The starting design was a 119-residue nanobody, modelled against an archaeal toxin of the RelE/ParE family of type II toxin-antitoxin systems. All structures and binding effects here were predicted by computation, and none was measured in an experiment.

Target: MKLKAHPLFEKDVKKLDKKDREGISVALKRLKENFIRYKPIKGIPNCFRLRIGNLRVVYIVKGDEIWILIVEKRKQVYKEMKKRLR

Starting nanobody: EVQLVESGGGLVQPGGSLRLSCAASGFTVGYYVVSWVRQAPGKGLEWIGRIYLDGDTDYNPSLQSLVTISRDNSKNTLYLQMNSLRAEDTATYYCARNEFFNNYAFDYWGQGTTVTVSS

Backbone model:
Amino acid sequence: MKLKAHPLFEKDVKKLDKKDREGISVALKRLKENFIRYKPIKGIPNCFRLRIGNLRVVYIVKGDEIWILIVEKRKQVYKEMKKRLR
Amino acid sequence: EVQLVESGGGLVQPGGSLRLSCAASGFTVGYYVVSWVRQAPGKGLEWIGRIYLDGDTDYNPSLQSLVTISRDNSKNTLYLQMNSLRAEDTATYYCARNEFFNNYAFDYWGQGTTVTVSS
């Protein structure tokens, strides 16, 4: 599986402290190994959520690609995700 | 400001090898998909390949045996290694950042570097 990310992903990651950035690296490795293990998001086909501590990584699976949409701490993930899919 | 600057082009003999560079600024290259594209004189654009966040690559099947794309994140730079060059590889070579929603569209382009394969 090949990873690509929404243009705002760089900004999402750069807001994070060192510990959370390391969590993102772990999350990306897990996605490459087993991308279908995580929770599907209701109403959006092939869209999933991975949780690492307080972080949420939202992604879409499309063919052999994983499309990373957003990394965010909890509560605003759904609203921001819909904004980025527009 | 997002910029891509290609370098390393020049004159090379048939059968030779050449490595092109693409220096990125205004964005971190490891967070984006970036492609190499070429245009031979009087011809359309030909996609060569792309590199993903994790370092995986896709290549144009017709070029796959001749090219290798790599990335050095510490220098914010991509490379295109070309081997066994022939006259038909004479072109201007561009690096271009892929759009997220469309693998066939690009939002930023470099100015290009010219490779001439001639005896």

Numbering runs sequentially along each chain, without an antibody scheme. The binder's CDR1 lay against the target helix carrying F9, E10 and V13. CDR2 ran alongside the target's first strand, from K2 to A5, and reached its K32. CDR3 covered the target's K4 to P7 and the neighbouring strand around W67. Each variant was made from the best design so far, called the incumbent.

## Variant 1: Y32E

Binder Y32 rested against target P7 and E10, hydrogen bonding to E10 and the backbone of P7. With glutamate in its place, predicted binding was weaker. The new side chain only grazed target A5 and P7. Losing the ring and its hydrogen bonds probably hurt, as might putting a negative charge near target E10.

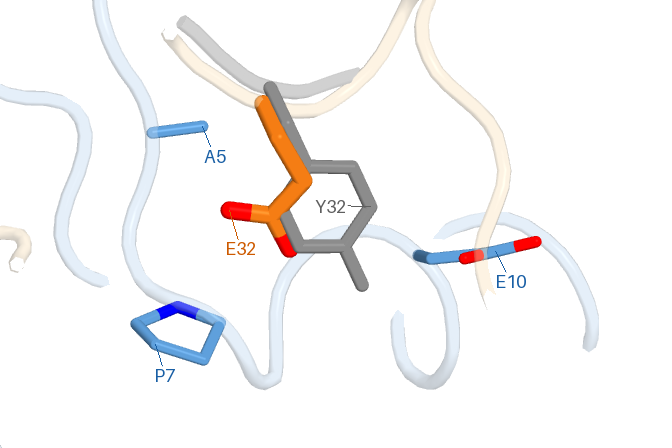
Y32E, with the old side chain in gray, the new one in orange, and target A5, P7 and E10 in blue. Dashes in these pictures mark polar contacts in a single prediction; the description keeps to bonds found in a majority of the models.

## Variant 2: Y52W and L53I

In CDR2, Y52 touched target K2 and L3 and hydrogen bonded to E65. Binder L53 lay along target L3, K4 and A5, pairing backbones with L3. The two edits left predicted binding about the same, so the starting design stayed.

Tryptophan reached target K4 but lost the E65 hydrogen bond, while isoleucine kept the backbone pairing and let go of A5. Binder D56 also lost its salt bridge to target K32. The added packing may have offset these losses.

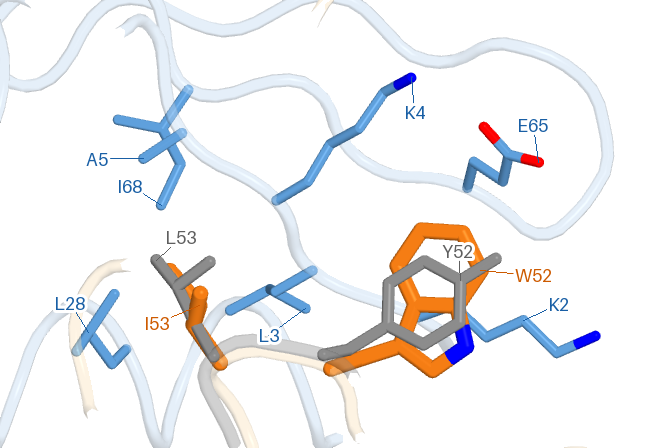
Y52W and L53I beside target K2 to A5 and E65.

## Variant 3: Y31F

Binder Y31 leaned on F9, E10 and V13 of the target helix. Removing its hydroxyl gave a variant that outperformed the starting design in silico and became the incumbent. Phenylalanine touched the same residues, so the contacts did not explain the gain. A plain ring may better suit this partly hydrophobic patch.

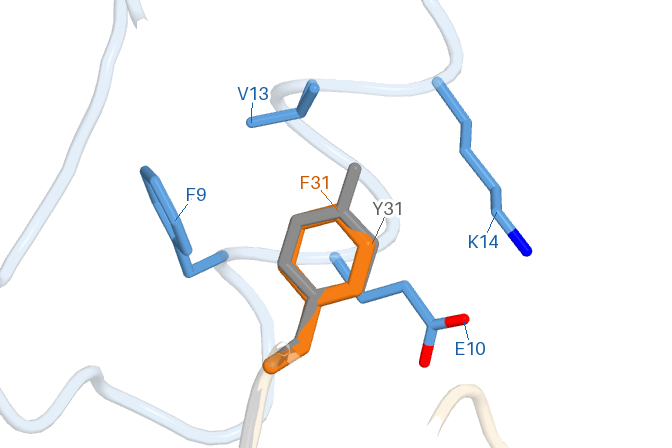
Y31F with target F9, E10, V13 and K14.

## Variant 4: D54W and N103Q

Binder D54 formed a salt bridge with target K32 and a hydrogen bond to the L3 backbone, while binder N103 hydrogen bonded to target K4 and E65. The variant performed about level with the incumbent in silico and was not kept.

Tryptophan settled against target L3, K29 and K32, but glutamine found no lasting partner. New packing may have balanced the lost polar bonds, though neither edit was tested alone.

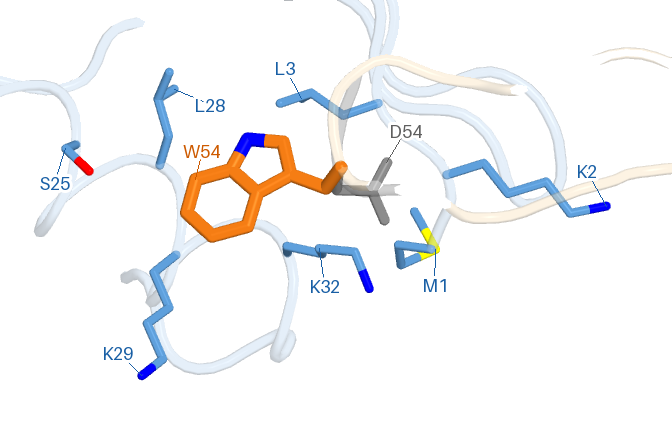
D54W near target L3, L28, K29 and K32.

## Variant 5: Y52F and F100L

These edits removed the hydroxyl of binder Y52, the partner of target E65, and the ring of binder F100, which nestled among target K4 to P7, W67 and L69. Predicted binding was far weaker, and the nanobody could no longer be placed reliably. Either loss could have contributed.

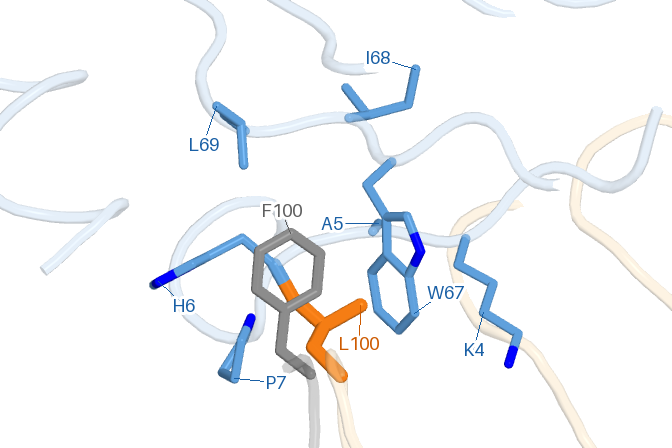
F100L with target K4 to P7 and W67 to L69.

## Variant 6: F27L, Y52H and F100H

Binder F27, which only brushed target E10, became leucine. Histidines replaced binder Y52, beside target E65, and binder F100, beside target P7 and W67. The variant underperformed by a wide margin in silico, with no dependable binding geometry. Smaller, more polar rings may have filled those sites poorly, but the three effects could not be separated.

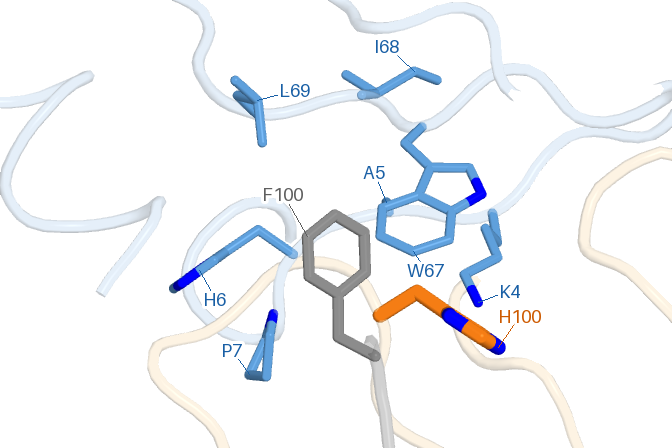
F100H, laid onto the earlier design's pose, with target K4 to P7 and W67 to L69.

## Variant 7: F100A

This edit cut binder F100 back to a methyl group, removing the ring that spanned target K4 to P7, W67 and L69. Predicted binding became far weaker, and no clear pose emerged. As a lone edit, it pointed directly to this side chain, which probably anchored CDR3 across the two target strands.

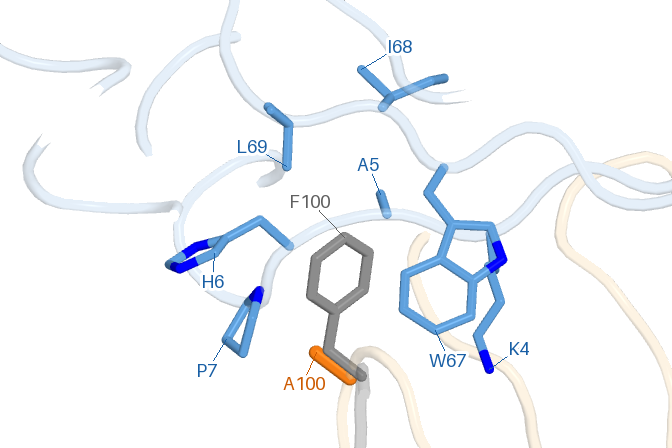
F100A amid target K4 to P7, W67 and L69.

## Variant 8: D58E, E99N and A105Y

Binder D58 formed a salt bridge with target K2 but sat near the similarly charged E65. In CDR3, E99 skimmed target K4 and A105 had no stable contact. Together, the edits outperformed the incumbent in silico and were carried forward with Y31F.

Binder E58 still touched target K2, without the salt bridge or the close approach to E65. Neither new CDR3 residue engaged the target steadily. Reduced repulsion or an indirect effect on the loop could have helped, but no single edit could be credited.

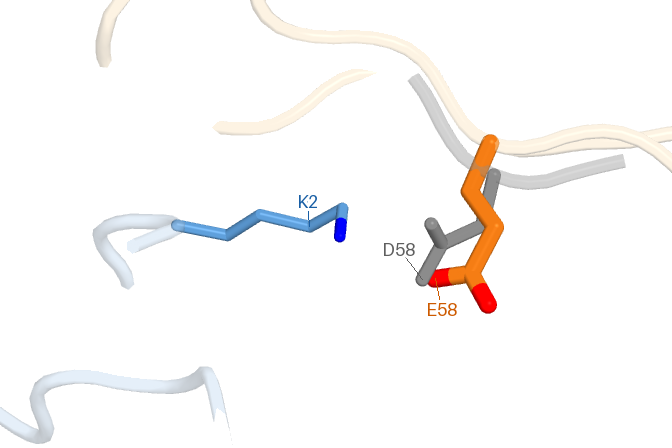
D58E beside target K2.

## Variant 9: D56E, F100N and F101L

Binder D56 paired with target K32. In CDR3, F100 filled its broad site and F101 touched target W67 and L85. With all three edited, predicted binding was weaker.

Glutamate preserved the salt bridge, and leucine kept target W67 but lost L85. Asparagine retained only the backbone hydrogen bond to target K4. Given the F100A result, the missing ring was the likeliest cause.

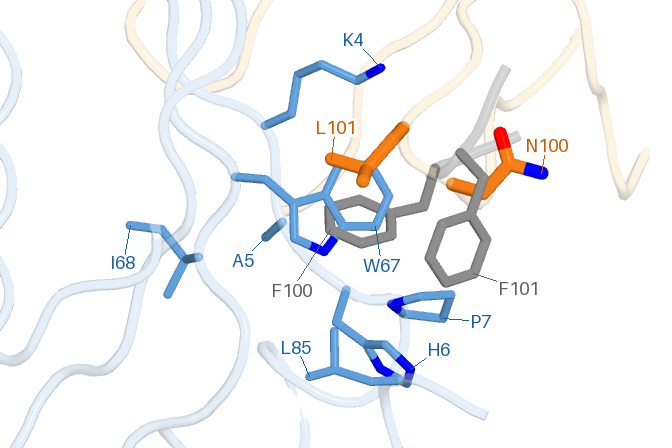
F100N and F101L with target K4 to P7, W67 and L85.

## Variant 10: D54F and F106Y

Binder D54 now touched target L3 and formed a salt bridge with K32, while binder F106 had no persistent target contact. Predicted binding was stronger after these edits, and both joined the incumbent.

The new ring at 54 spread across target L3, L28, K29 and K32, while binder Y106 stayed out of steady contact. Leucines and the hydrocarbon stems of lysines can cradle an aromatic ring, which plausibly outweighed the lost salt bridge. An indirect contribution from F106Y remained possible.

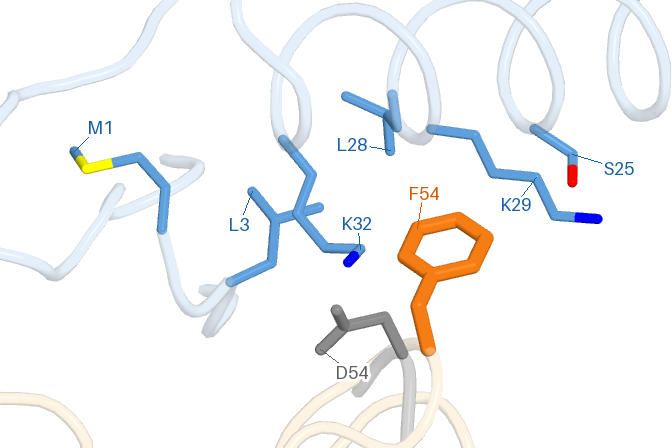
D54F among target L3, L28, K29 and K32.

## Variant 11: E58A

In the new incumbent, binder E58 touched target K2 and lay close to target E65. Trimming it to alanine left predicted binding essentially unchanged, and the edit was dropped. Alanine hardly reached K2, so lost contact and relieved repulsion may have cancelled, or both may have mattered little.

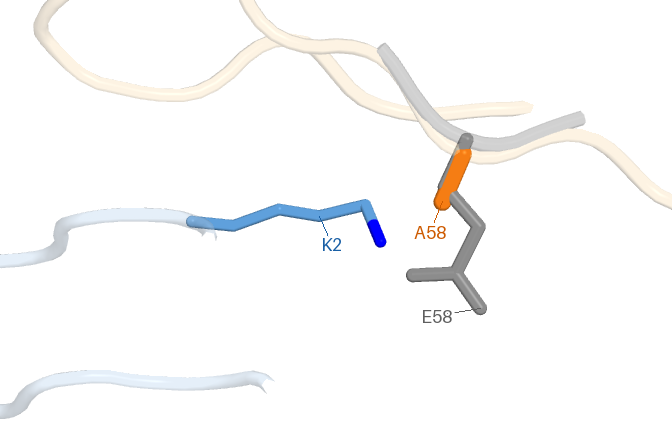
E58A next to target K2.

## Variant 12: F31V, Y32K and F54H

Three binder rings changed at once: F31 on the target helix, Y32 against target P7 and E10, and F54 on the patch around target L28. The variant heavily underperformed in silico. It had no trustworthy pose to inspect, but weakening hydrophobic packing in two loops together was a plausible cause.

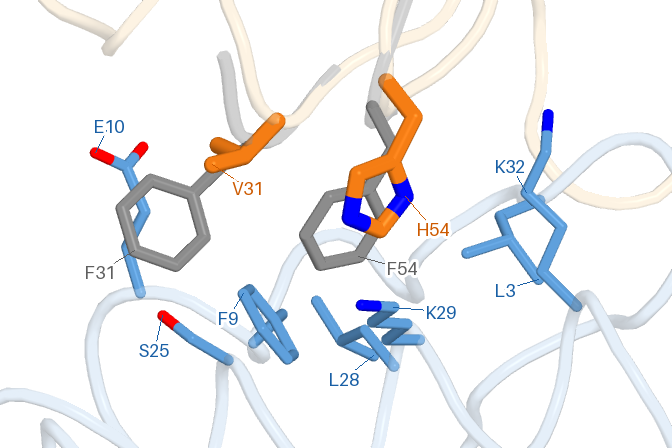
F54H and F31V with target L3, F9, E10, L28, K29 and K32.

## Variant 13: L53E and F100I

Binder L53 lay on target L3 and K4, and binder F100 covered the adjoining site extending to target L69. With glutamate and isoleucine there, predicted binding was far weaker and the placement uncertain. A charge may have been costly against the strand, and isoleucine, though hydrophobic, probably could not stand in for a flat ring.

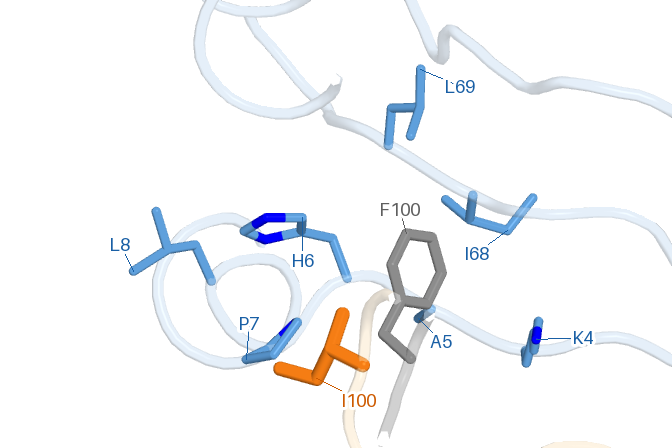
F100I, overlaid on the earlier design's pose, with target K4 to L8, I68 and L69.

## Variant 14: T28Y and L53A

Binder T28 hydrogen bonded to target E10 and K14, while binder L53 covered target L3 and K4. This pair of edits underperformed the incumbent in silico.

Both positions kept their backbone hydrogen bonds. However, tyrosine lost threonine's side-chain bonds, alanine lost target K4, and binder Y32 lost its bond to the target P7 backbone. New contacts elsewhere, including a backbone bond between binder F31 and target A5, apparently did not compensate.

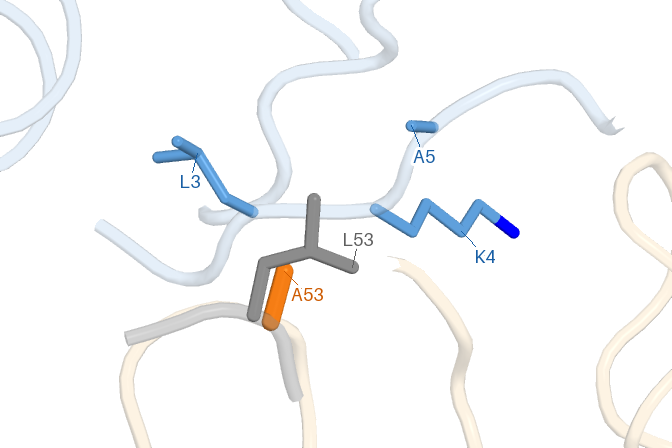
L53A beside target L3, K4 and A5.

## Variant 15: L53K and E58R

Positive side chains replaced binder L53, next to target L3 and K4, and binder E58, next to target K2. Predicted binding was far weaker, with no convincing docked arrangement. Repulsion from the strand's lysines was one possible reason, and the loss of leucine's hydrophobic surface was another.

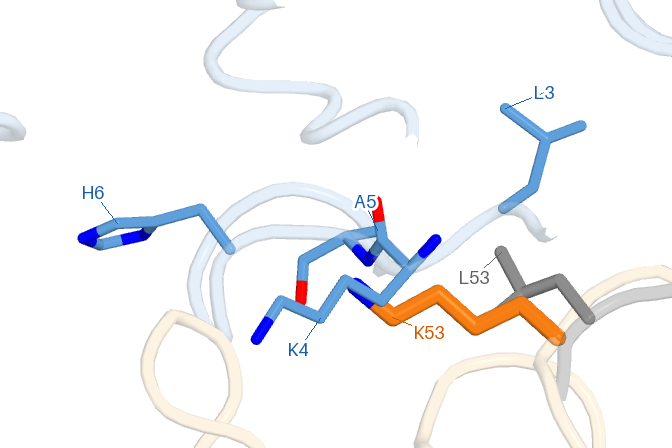
L53K, laid onto the earlier design's pose, with target L3 to H6.

## Variant 16: Y52Q, F100P and F101Y

Binder Y52 contacted target K2, L3 and E65. In CDR3, F100 occupied the site by target P7 and W67, and F101 lightly touched target residues including W67 and L85. The triple edit greatly underperformed in silico and left the pose unresolved. Proline removes both the ring and the backbone NH at 100, making it a likely contributor, though the other edits may also have hurt.

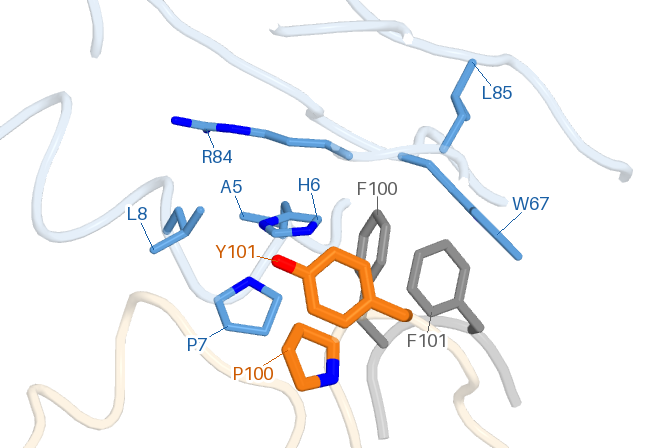
F100P and F101Y, overlaid on the earlier design's pose, with target A5 to L8, W67, R84 and L85.

## Variant 17: Y32H and F100Y

Binder Y32 gripped target P7 and E10, and binder F100 spanned target K4 to P7, W67 and L69. Exchanging both for other rings left predicted binding about the same, so the incumbent stood.

Histidine kept contact with target P7 and the hydrogen bond to E10, but lost the bond to the P7 backbone. Tyrosine preserved the packing at 100 and added hydrogen bonds to the backbones of target W67 and I68. A gain at one site may have masked a loss at the other.

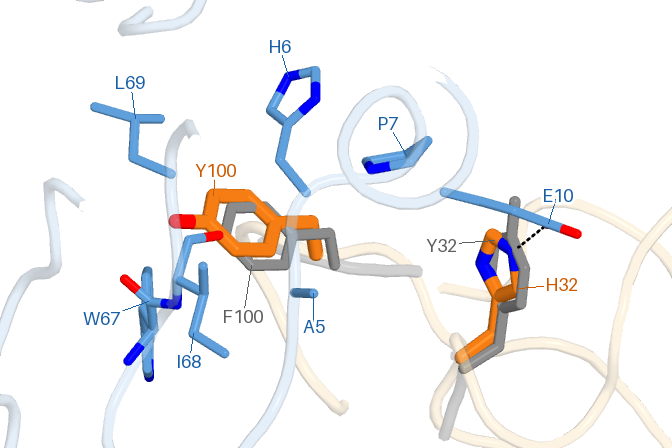
F100Y and Y32H with target A5 to P7, E10 and W67 to L69.

## The resulting design

The best design was variant 10, carrying Y31F, D54F, D58E, E99N, A105Y and F106Y. Its predicted binding was far stronger than the starting design's, and its interface was modelled with confidence.

Final nanobody: EVQLVESGGGLVQPGGSLRLSCAASGFTVGFYVVSWVRQAPGKGLEWIGRIYLFGDTEYNPSLQSLVTISRDNSKNTLYLQMNSLRAEDTATYYCARNNFFNNYYYDYWGQGTTVTVSS

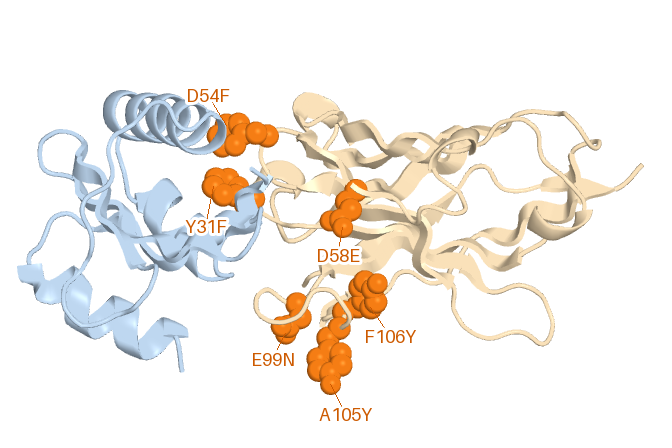
The final complex, with the target in pale blue, the binder in pale orange and the side chains changed from the start as orange spheres.

## What this target wants

The predictions most clearly favored a large aromatic ring at binder position 100, against target K4 to P7, W67 and L69. Phenylalanine served, and tyrosine was tolerated alongside Y32H. Every variant with another residue there underperformed, although only alanine was tested alone.

In CDR1, the predictions preferred phenylalanine to tyrosine at 31. They also favored a ring at 32 able to hydrogen bond to target E10 and, less certainly, a small polar residue at 28. In CDR2, the better designs had a large aromatic at 52 and a bulky aliphatic residue at 53, whose backbone paired with target L3. The best added phenylalanine at 54, together with F106Y. Binder position 58 tolerated alanine.

The changes to avoid, by these predictions, were losing the large ring at binder position 100 and placing glutamate at 32. Combined edits also argued against a charge at 53, positive residues facing the target's K2 and K4, and replacing several interface rings with smaller or more polar side chains at once.